User: The target is a DUF4143 domain-containing protein from Cyclonatronum, possibly just one domain of it.
Target sequence: MKKATPSQKKVLSQLIFIESFNTLMSETGLQRGELRDDLIQLINADFIHVFEPATFRQVYAYDSDRLDLFCFRATSRGLAQR
Starting antibody, heavy and light variable domains: VH: EVQLVESGGGVVQPGRSLRLSCAASEFTDRLIVDHWVRQAPGKGLEWVALISLIGGVKYYADSVKGRFTISRDNSKNTLYLQMNSLRAEDTAVYYCARTEFDRIDPVDGMEVWGQGTTVTVSS VL: EIVMTQSPAFMSATPGDKVNISCKASQDISKALNWYQQKPGEAAIFIIQEASKRRPGISPRFSGSGYGTDFTLTINNIESEDAAYYFCLQNDKSPFTFGGGTKVEIK

The two are predicted to dock like this:
């Protein structure tokens, strides 16, 4: 992915600080499937990172169908796409 | 620094229910994870449950799953543990503890602890 | 669940000693290992995170090491105020699990 889509830019704007899947859904107005697909593409582009909410540690392996169990934060590269 | 104070302990018969509370002295805009940890008389520490304010995630020890429910009322800044179907082996001091996210010096463990509240389950 | 095995269960030390406490995990937890100190009748104090990172305010006499399954807490120049129970905790996977604890007494 060379450039973030408009929906992905909405997501990135919410990820200056670490945020949960549910907060992203409410703040962006995206439906669950739209948000999941945007997050997957943003993760694969290294525009956001994934964090375990119980310890705040970055994770590198996760079930992409259960992104609702995680939180996220934009990287410097991701923030530049806003 | 936030202080945590547990309450609601007591003596109850097996099969009964009890709800513990943990009041925090300060509100915070930081991300937190709240835990319950227990210690049976003369025994070691046992992690019981956590709730993360991120995503409403809850995890439980196998020994309490299905019987205990962790929850939080953010407007009252209070953590709860609902304990149903109590057993003699649930007899312990129950501590609440907190992990508070610090972006500069990330913390992944229980930095703040309460003083504990005692639960005794006996006939 | 991941079983954490601590040894020894009990030790007695003389002031100035170097003390090692072992914690072994039943599976690889990388460095997701905390150490806690608990004095009788008190709540625990968080001393080491991620196997080796000392918490602010904790004496440099405390250090931790290990990765994977074998971990060690070391207390250099042990002092009388270090008499306590010591517990490891893994936080790699829920449910989080404590080791059985090590009681340290000072002669």
């Amino acid at each position: 992915m060379k450039k973030a889509t408009p929906s992905q830019k909405k997501v990135l704007s919410q990820l200056i600080f670490i945020e949960s899947f549910n907060t992203l859904m409410s703040e962006t107005g995206l439906q669950r499937g739209e948000l999941r697909d945007d997050l997957i593409q943003l993760i694969n582009a290294d525009f956001i990172h994934v964090f375990e909410p119980a310890t705040f540690r970055q994770v590198y392996a996760y079930d992409s169908d259960r992104l609702d169990l995680f939180c996220f934060r934009a990287t410097s590269r991701g923030l530049a796409q806003r | 620094e936030v202080q945590l104070v547990e309450s609601g302990g007591g003596v109850v018969q097996p099969g009964r229910s009890l709800r513990l509370s943990c009041a925090a002295s300060e509100f915070t805009d930081r991300l937190i994870v709240d835990h319950w940890v227990r210690q049976a008389p003369g025994k070691g520490l046992e992690w019981v449950a956590l709730i993360s304010l991120i995503g409403g995630v809850k995890y439980y020890a196998d020994s309490v799953k299905g019987r205990f429910t962790i929850s939080r009322d953010n407007s009252k800044n209070t953590l709860y543990l609902q304990m149903n179907s109590l057993r003699a082996e649930d007899t312990a001091v129950y501590y609440c503890a907190r992990t508070e996210f610090d972006r500069i010096d990330p913390v992944d463990g229980m930095e703040v602890w309460g003083q504990g509240t005692t639960v005794t389950v006996s006939s | 669940e991941i079983v954490m095995t601590q040894s020894p269960a009990f030790m007695s030390a003389t002031p100035g000693d170097k003390v090692n406490i072992s914690c072994k995990a039943s599976q690889d937890i990388s460095k997701a290992l905390n150490w806690y100190q608990q004095k009788p009748g008190e709540a625990a104090i968080f001393i080491i995170q991620e196997a080796s990172k000392r918490r602010p305010g904790i004496s440099p006499r405390f250090s931790g090491s290990g990765y994977g399954t074998d971990f060690t807490l070391t207390i250099n120049n042990i002092e009388s105020e270090d008499a306590a129970y010591y517990f490891c905790l893994q936080n790699d996977k829920s449910p989080f699990t404590f080791g059985g604890g090590t009681k340290v007494e000072i002669k």
Residues are numbered straight along each chain. Every structure and every outcome discussed here is computed by a prediction model, and none has been tested in the lab. Take heavy V33→L first, in CDR-H1. What does this replacement do?

Expert: Predicted affinity falls, so the starting design remains the parent. In that parent, heavy V33 packs against A54 and F56, two neighbouring residues in a target loop. Leucine is just as greasy but one carbon larger, and the model finds no placement for the variant that it trusts, so the new contacts can't be read. A plausible inference is that the space beside A54 and F56 is already filled by valine.

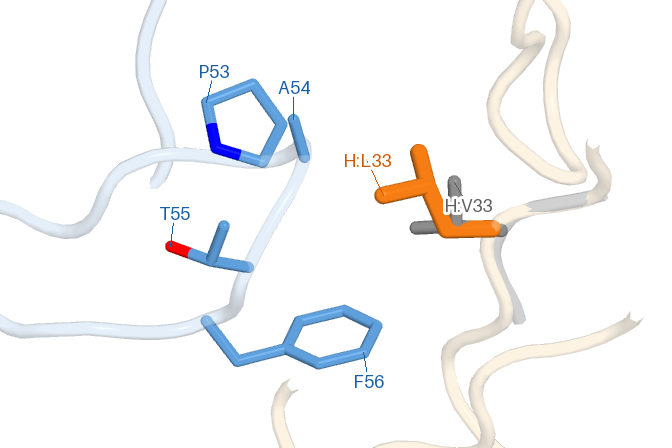
Heavy V33→L laid onto the parent's pose, with the old side chain in gray, the new one in orange and target residues P53, A54, T55 and F56 in blue. Throughout, dashed lines are the polar contacts of just the one model drawn; only those that persist from model to model count as bonds in the text.

User: Heavy L50 sits at the start of CDR-H2. What about L50→I?

Expert: This variant comes out behind the parent in the prediction. Heavy L50 rests on the target's A54, and with isoleucine the model no longer settles on a reliable arrangement. The two side chains have the same atoms and much the same greasiness, differing only in where they branch. If the contact is the cause, shape is the likely issue, not polarity.

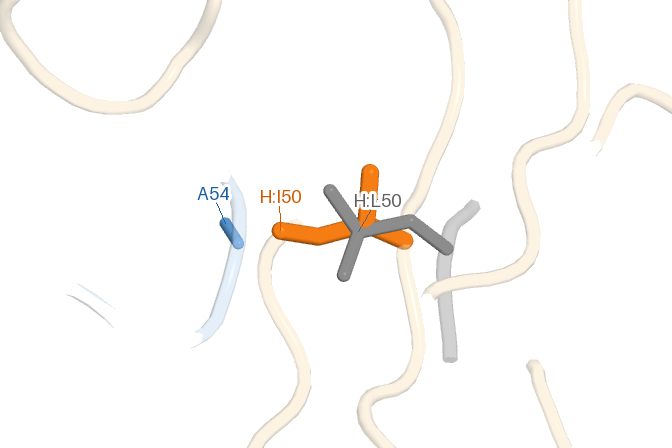
Heavy L50→I beside target residue A54.

User: Further along CDR-H2 is heavy I54. What happens with I54→K?

Expert: The replacement is predicted to impair binding, and the parent stays. Heavy I54 has some of the broadest contacts in the parent, touching S20, P53, F56 and C71 on the target. Lysine is long enough to reach around, but it carries a positive charge into a largely nonpolar setting. That mismatch probably costs more than any new contact returns, though the model offers no dependable pose in which to check.

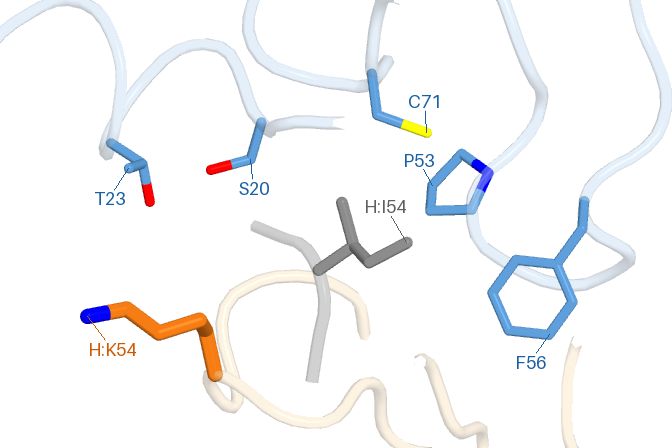
Heavy I54→K laid onto the parent's pose, with target residues S20, T23, P53, F56 and C71.

User: Back to heavy V33, this time V33→M. Methionine is longer than valine but flexible.

Expert: It is predicted to bind more weakly than the parent. Valine's contacts with A54 and F56 are again replaced by a pose too uncertain to interpret. Methionine keeps the greasy character, as leucine does, so the shared feature of the two variants is extra size. That fits the idea of a snug site, without proving it.

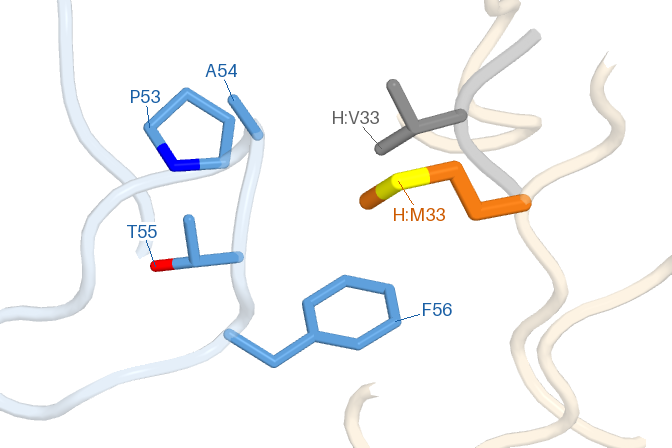
Heavy V33→M near target residues P53, A54, T55 and F56.

User: Now three together: heavy L31→M/V33→Y and light F96→L. Heavy L31 is the CDR-H1 neighbour of V33, and light F96 is in CDR-L3.

Expert: The triple variant falls behind the parent in the prediction. In the parent, heavy L31 packs on I18 and F56, heavy V33 on A54 and F56, and light F96 on T55, all target residues. None of the three new side chains gets a trustworthy placement. Tyrosine is much bulkier than valine, so crowding at heavy 33 is a reasonable suspicion, but with three changes at once the loss can't be pinned on any of them.

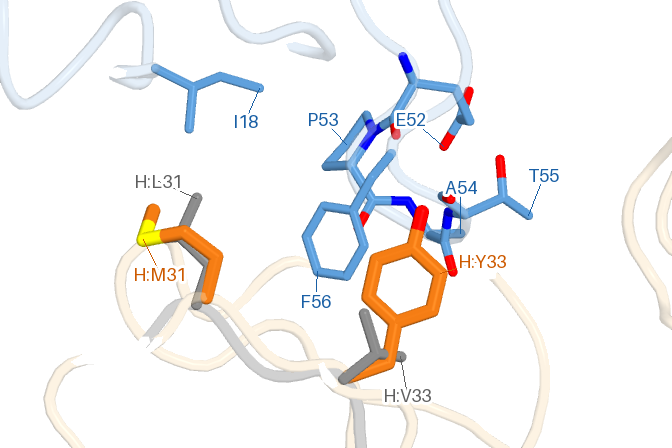
Heavy V33→Y and L31→M laid onto the parent's pose, with target residues I18, E52, P53, A54, T55 and F56.

User: What about heavy G55→V/F101→H? G55 is in CDR-H2, and F101 is in CDR-H3.

Expert: Predicted affinity rises by a large margin, and this variant becomes the parent. Heavy G55 has no side chain and only grazes S20 and N22 on the target, whereas V55 packs on P53 and L69. At heavy 101, histidine still stacks against F56, as phenylalanine did. Elsewhere, heavy Y59 gains a hydrogen bond to E52, heavy I54 reaches E19 and heavy R103 reaches F17, while heavy T99 lets go of F56. The new greasy contact at 55 is an attractive explanation, but the pair was changed together, so the credit stays shared.

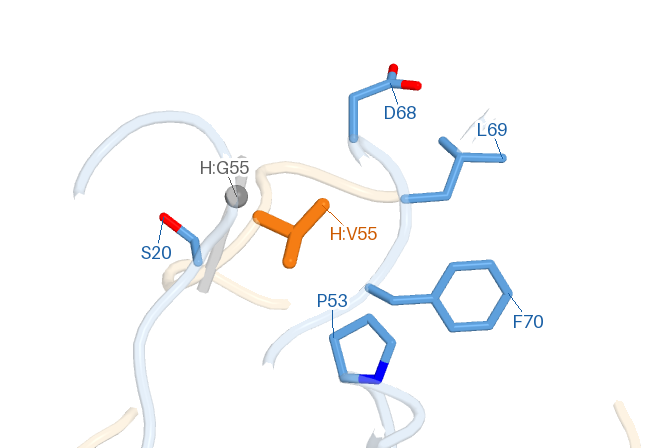
Heavy G55→V with target residues S20, P53, D68, L69 and F70.

User: From that new parent, consider heavy Y59→E/R103→I/D108→H. Y59 is in CDR-H2, the other two in CDR-H3.

Expert: The variant is predicted to bind more weakly, so the parent holds. Heavy Y59 gives up its hydrogen bond to the target's E52 and most of its packing on A54 once it is glutamate. Heavy I103 still packs on F17, as R103 did. Heavy D108 had a salt bridge with R57 and packed on T55; H108 instead has its side chain hydrogen-bonded to the backbone of T55. Heavy R30 picks up a salt bridge with E19, evidently not enough to compensate. Losing the charge pair with R57 may contribute, but the three changes can't be separated.

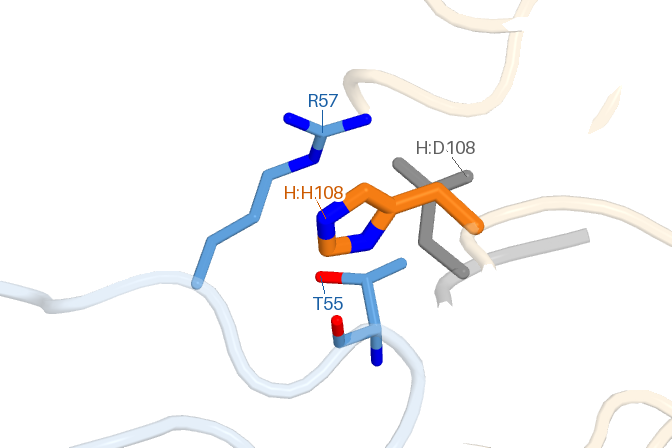
Heavy D108→H beside target residues T55 and R57.

User: Heavy V33 again, now V33→D. Aspartate is close to valine in size.

Expert: Predicted affinity falls sharply. The parent's valine lies against A54 and F56, and the model can't place the aspartate variant with any confidence. Since the size is similar, the likely problem is a negative charge put where the target offers greasy surface. Taken with leucine and methionine, this suggests that heavy 33 wants a side chain both small and nonpolar.

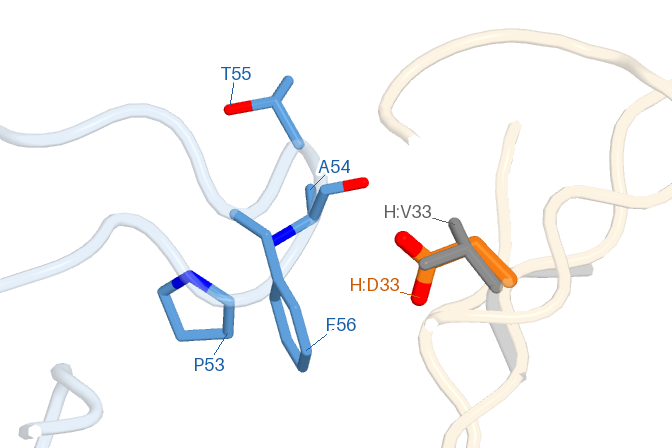
Heavy V33→D near target residues P53, A54, T55 and F56.

User: Next, heavy V55→D/Y59→N, both in CDR-H2.

Expert: This one lands far behind the parent in the prediction. Heavy V55 packs on the target's P53 and L69, and heavy Y59 packs on A54 and hydrogen-bonds to E52. Neither replacement has a pose worth reading. Aspartate swaps a greasy contact for a charge, and asparagine is smaller than tyrosine and lacks its ring, so either could hurt; the prediction doesn't say which matters more.

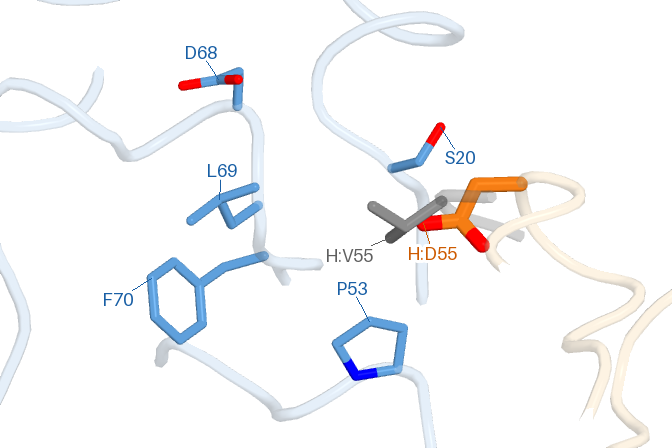
Heavy V55→D with target residues S20, P53, D68, L69 and F70.

User: And heavy L31→I/I54→V with light F96→N?

Expert: Binding is predicted to be much weaker, and the parent is unchanged. Heavy L31 packs on I18 and F56. Heavy I54 packs on I18, E19, S20 and C71, and its backbone hydrogen-bonds to S20. Light F96 packs on T55. All three replacements end up in an unreliable pose. The heavy-chain changes are mild, while asparagine puts a polar group in place of an aromatic ring, which makes light 96 a suspect but no more than that.

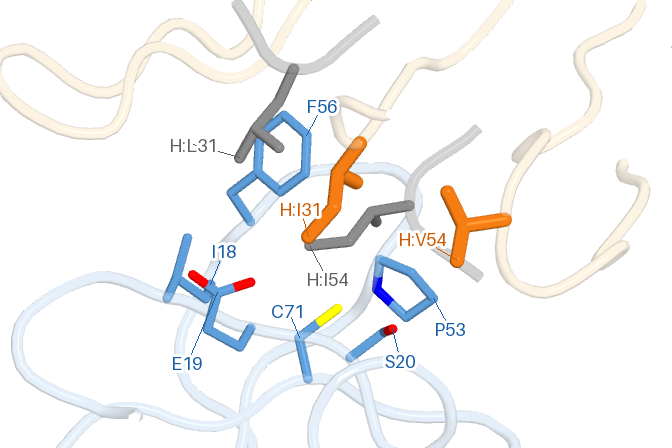
Heavy I54→V and L31→I with target residues I18, E19, S20, P53, F56 and C71.

User: Light D92 is also in CDR-L3. What does D92→Y do?

Expert: Predicted affinity is essentially unchanged, so the parent is kept. Aspartate only brushes the target's R57, and tyrosine does no more. The hydrogen bond from heavy Y59 to E52 disappears, with no clear cost in the prediction. Light 92 looks like an edge position, where even a large change in character has little to act on.

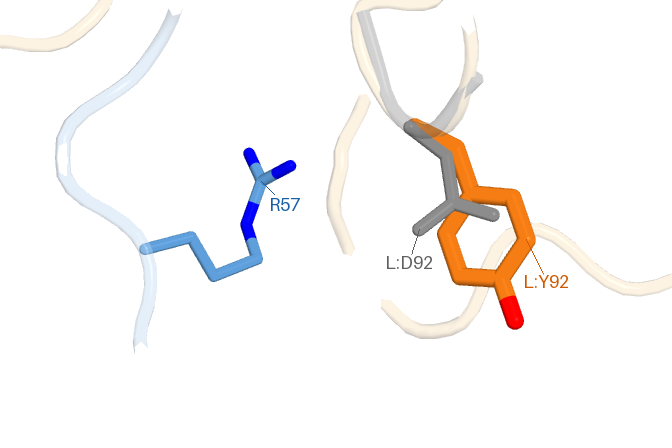
Light D92→Y near target residue R57.

User: Light F96→D, on its own?

Expert: The variant is predicted to impair binding. Phenylalanine packs on the target's T55, and aspartate keeps no lasting contact with the target at all. This time nothing else is changed, so the loss belongs to light 96. The simplest inference is that a short, charged side chain can't replace the broad nonpolar face of the ring.

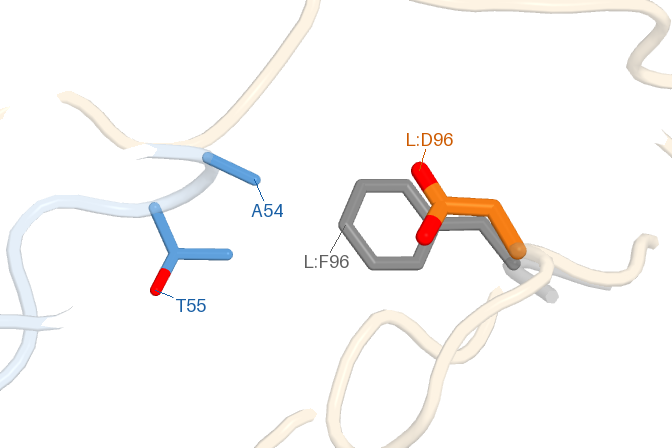
Light F96→D with target residues A54 and T55.

User: Then heavy V55→A/H101→F with light D92→K. That puts phenylalanine back at heavy 101.

Expert: It comes out behind, and the parent stands. Heavy A55 keeps the contact with the target's P53 but loses L69, which heavy V57 now touches instead. Heavy F101 packs on F56, just as H101 did, and light K92 only skims R57, as D92 did. The trimmed contact at heavy 55 is the most visible loss, and alanine's smaller size would account for it, but the other two changes can't be ruled out.

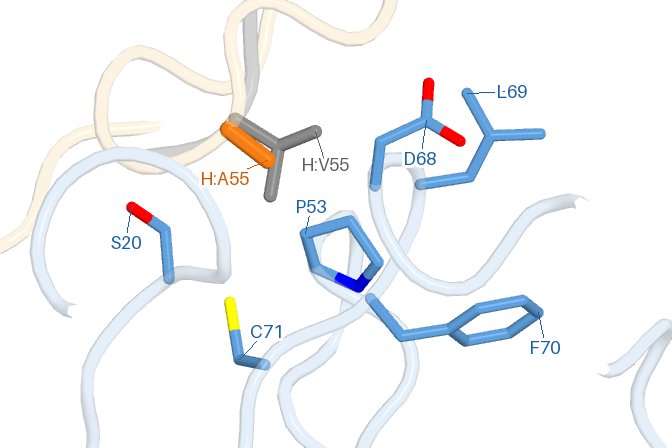
Heavy V55→A with target residues S20, P53, D68, L69, F70 and C71.

User: Heavy L53→V, in CDR-H2?

Expert: It is predicted to improve binding, and it becomes the new parent. Oddly, neither leucine nor valine at heavy 53 has a steady contact with the target, so the contacts don't explain the gain. An indirect effect through the shape of the loop is possible, but nothing here demonstrates it.

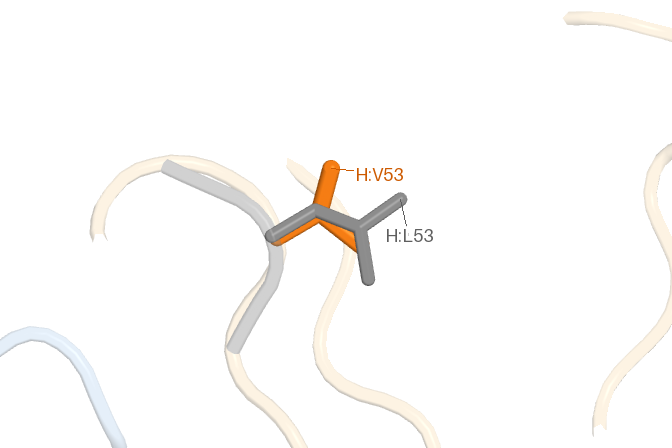
Heavy L53→V, with no target residue close enough to be drawn.

User: With V53 in place, what about light N91→D, in CDR-L3?

Expert: Predicted affinity falls. That may surprise, because the contacts look at least as good: light 91 still packs on the target's T55, its backbone still hydrogen-bonds to R57, and the side chain's hydrogen bond to R57 becomes a salt bridge. The contacts don't account for the loss. An added salt bridge is not automatically a gain, since charged groups also pay a price for giving up water.

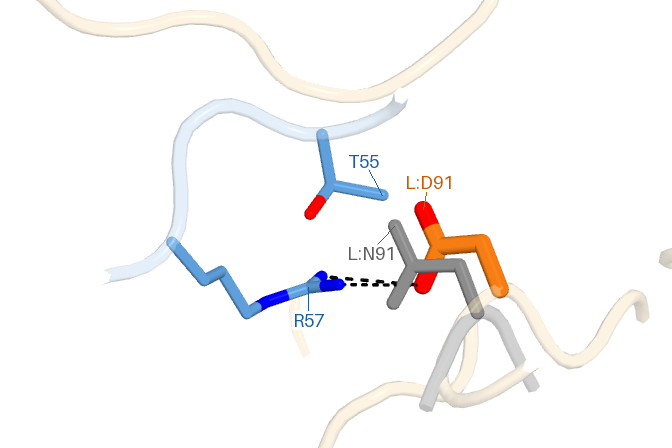
Light N91→D with target residues T55 and R57.

User: Now the same light N91→D joined by heavy H101→F/V107→E, both in CDR-H3.

Expert: The triple variant is predicted to bind more tightly than the parent, and it takes over. Light D91 again forms its salt bridge with the target's R57, while heavy D108 loses its own. Heavy F101 packs on T55 as well as F56, where H101 had only F56. Heavy V107 merely grazed T55, and E107 has no steady contact. Around them, heavy R103 gains a salt bridge with E19 and a backbone hydrogen bond with I18, and heavy I104 packs on F17. Light N91→D alone is predicted to hurt, so the gain must come from the other replacements or from the combination; which one isn't resolved.

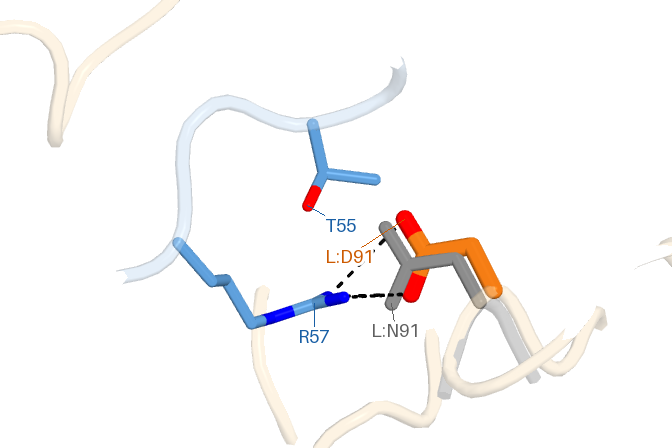
Light N91→D, as part of the triple variant, with target residues T55 and R57.

User: Which design does that leave in front?

Expert: That last variant is the overall best, and it is predicted to bind far more tightly than the starting antibody. It differs from the start by heavy L53→V/G55→V/V107→E and light N91→D; heavy 101 is phenylalanine again, as it was at the beginning.
Final design: VH: EVQLVESGGGVVQPGRSLRLSCAASEFTDRLIVDHWVRQAPGKGLEWVALISVIVGVKYYADSVKGRFTISRDNSKNTLYLQMNSLRAEDTAVYYCARTEFDRIDPEDGMEVWGQGTTVTVSS VL: EIVMTQSPAFMSATPGDKVNISCKASQDISKALNWYQQKPGEAAIFIIQEASKRRPGISPRFSGSGYGTDFTLTINNIESEDAAYYFCLQDDKSPFTFGGGTKVEIK

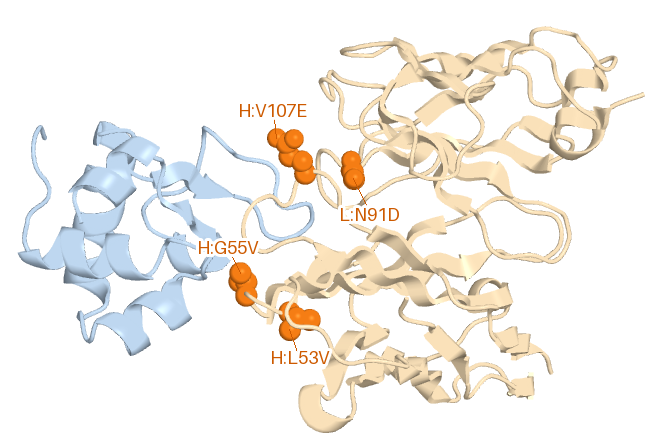
The whole final complex, with the target in pale blue, the antibody in pale orange and the side chains that differ from the start as orange spheres.

User: So what does this target want from a binder?

Expert: The predictions favor a nonpolar heavy-chain surface laid over the target's loop from P53 to F56 and the nearby I18, C71 and L69. Heavy 33 needs a small, greasy side chain: valine is preferred over leucine, methionine and aspartate, and tyrosine also fails, though in company. Heavy 50 favors leucine over isoleucine. Heavy 54 favors isoleucine: lysine alone is worse, and valine appears only in a losing group. Heavy L31 is best left alone, on the weaker evidence of two losing groups.

At heavy 55, valine reaches P53 and L69 and arrives with the largest gain. Glycine, alanine and aspartate all look poorer there, but always alongside other changes. Heavy 101 should carry a ring against F56; histidine and phenylalanine both appear in leading designs. Valine at heavy 53 helps for reasons the contacts don't show.

On the light chain, position 96 wants an aromatic ring on T55, and aspartate there is a clear loss. Position 92 matters little. R57 invites an acidic partner, and in the final design light D91 and light E50 both pair with it, but aspartate at 91 is favored only in the company of the heavy-chain changes. Heavy R103 likewise finds a use for its charge, opposite E19.

What to avoid is charge in the greasy centre, above all at heavy 33 and 54, and extra bulk at heavy 33. Charge belongs at the rim, opposite a residue of opposite sign, and even there a new salt bridge needs checking in its full context.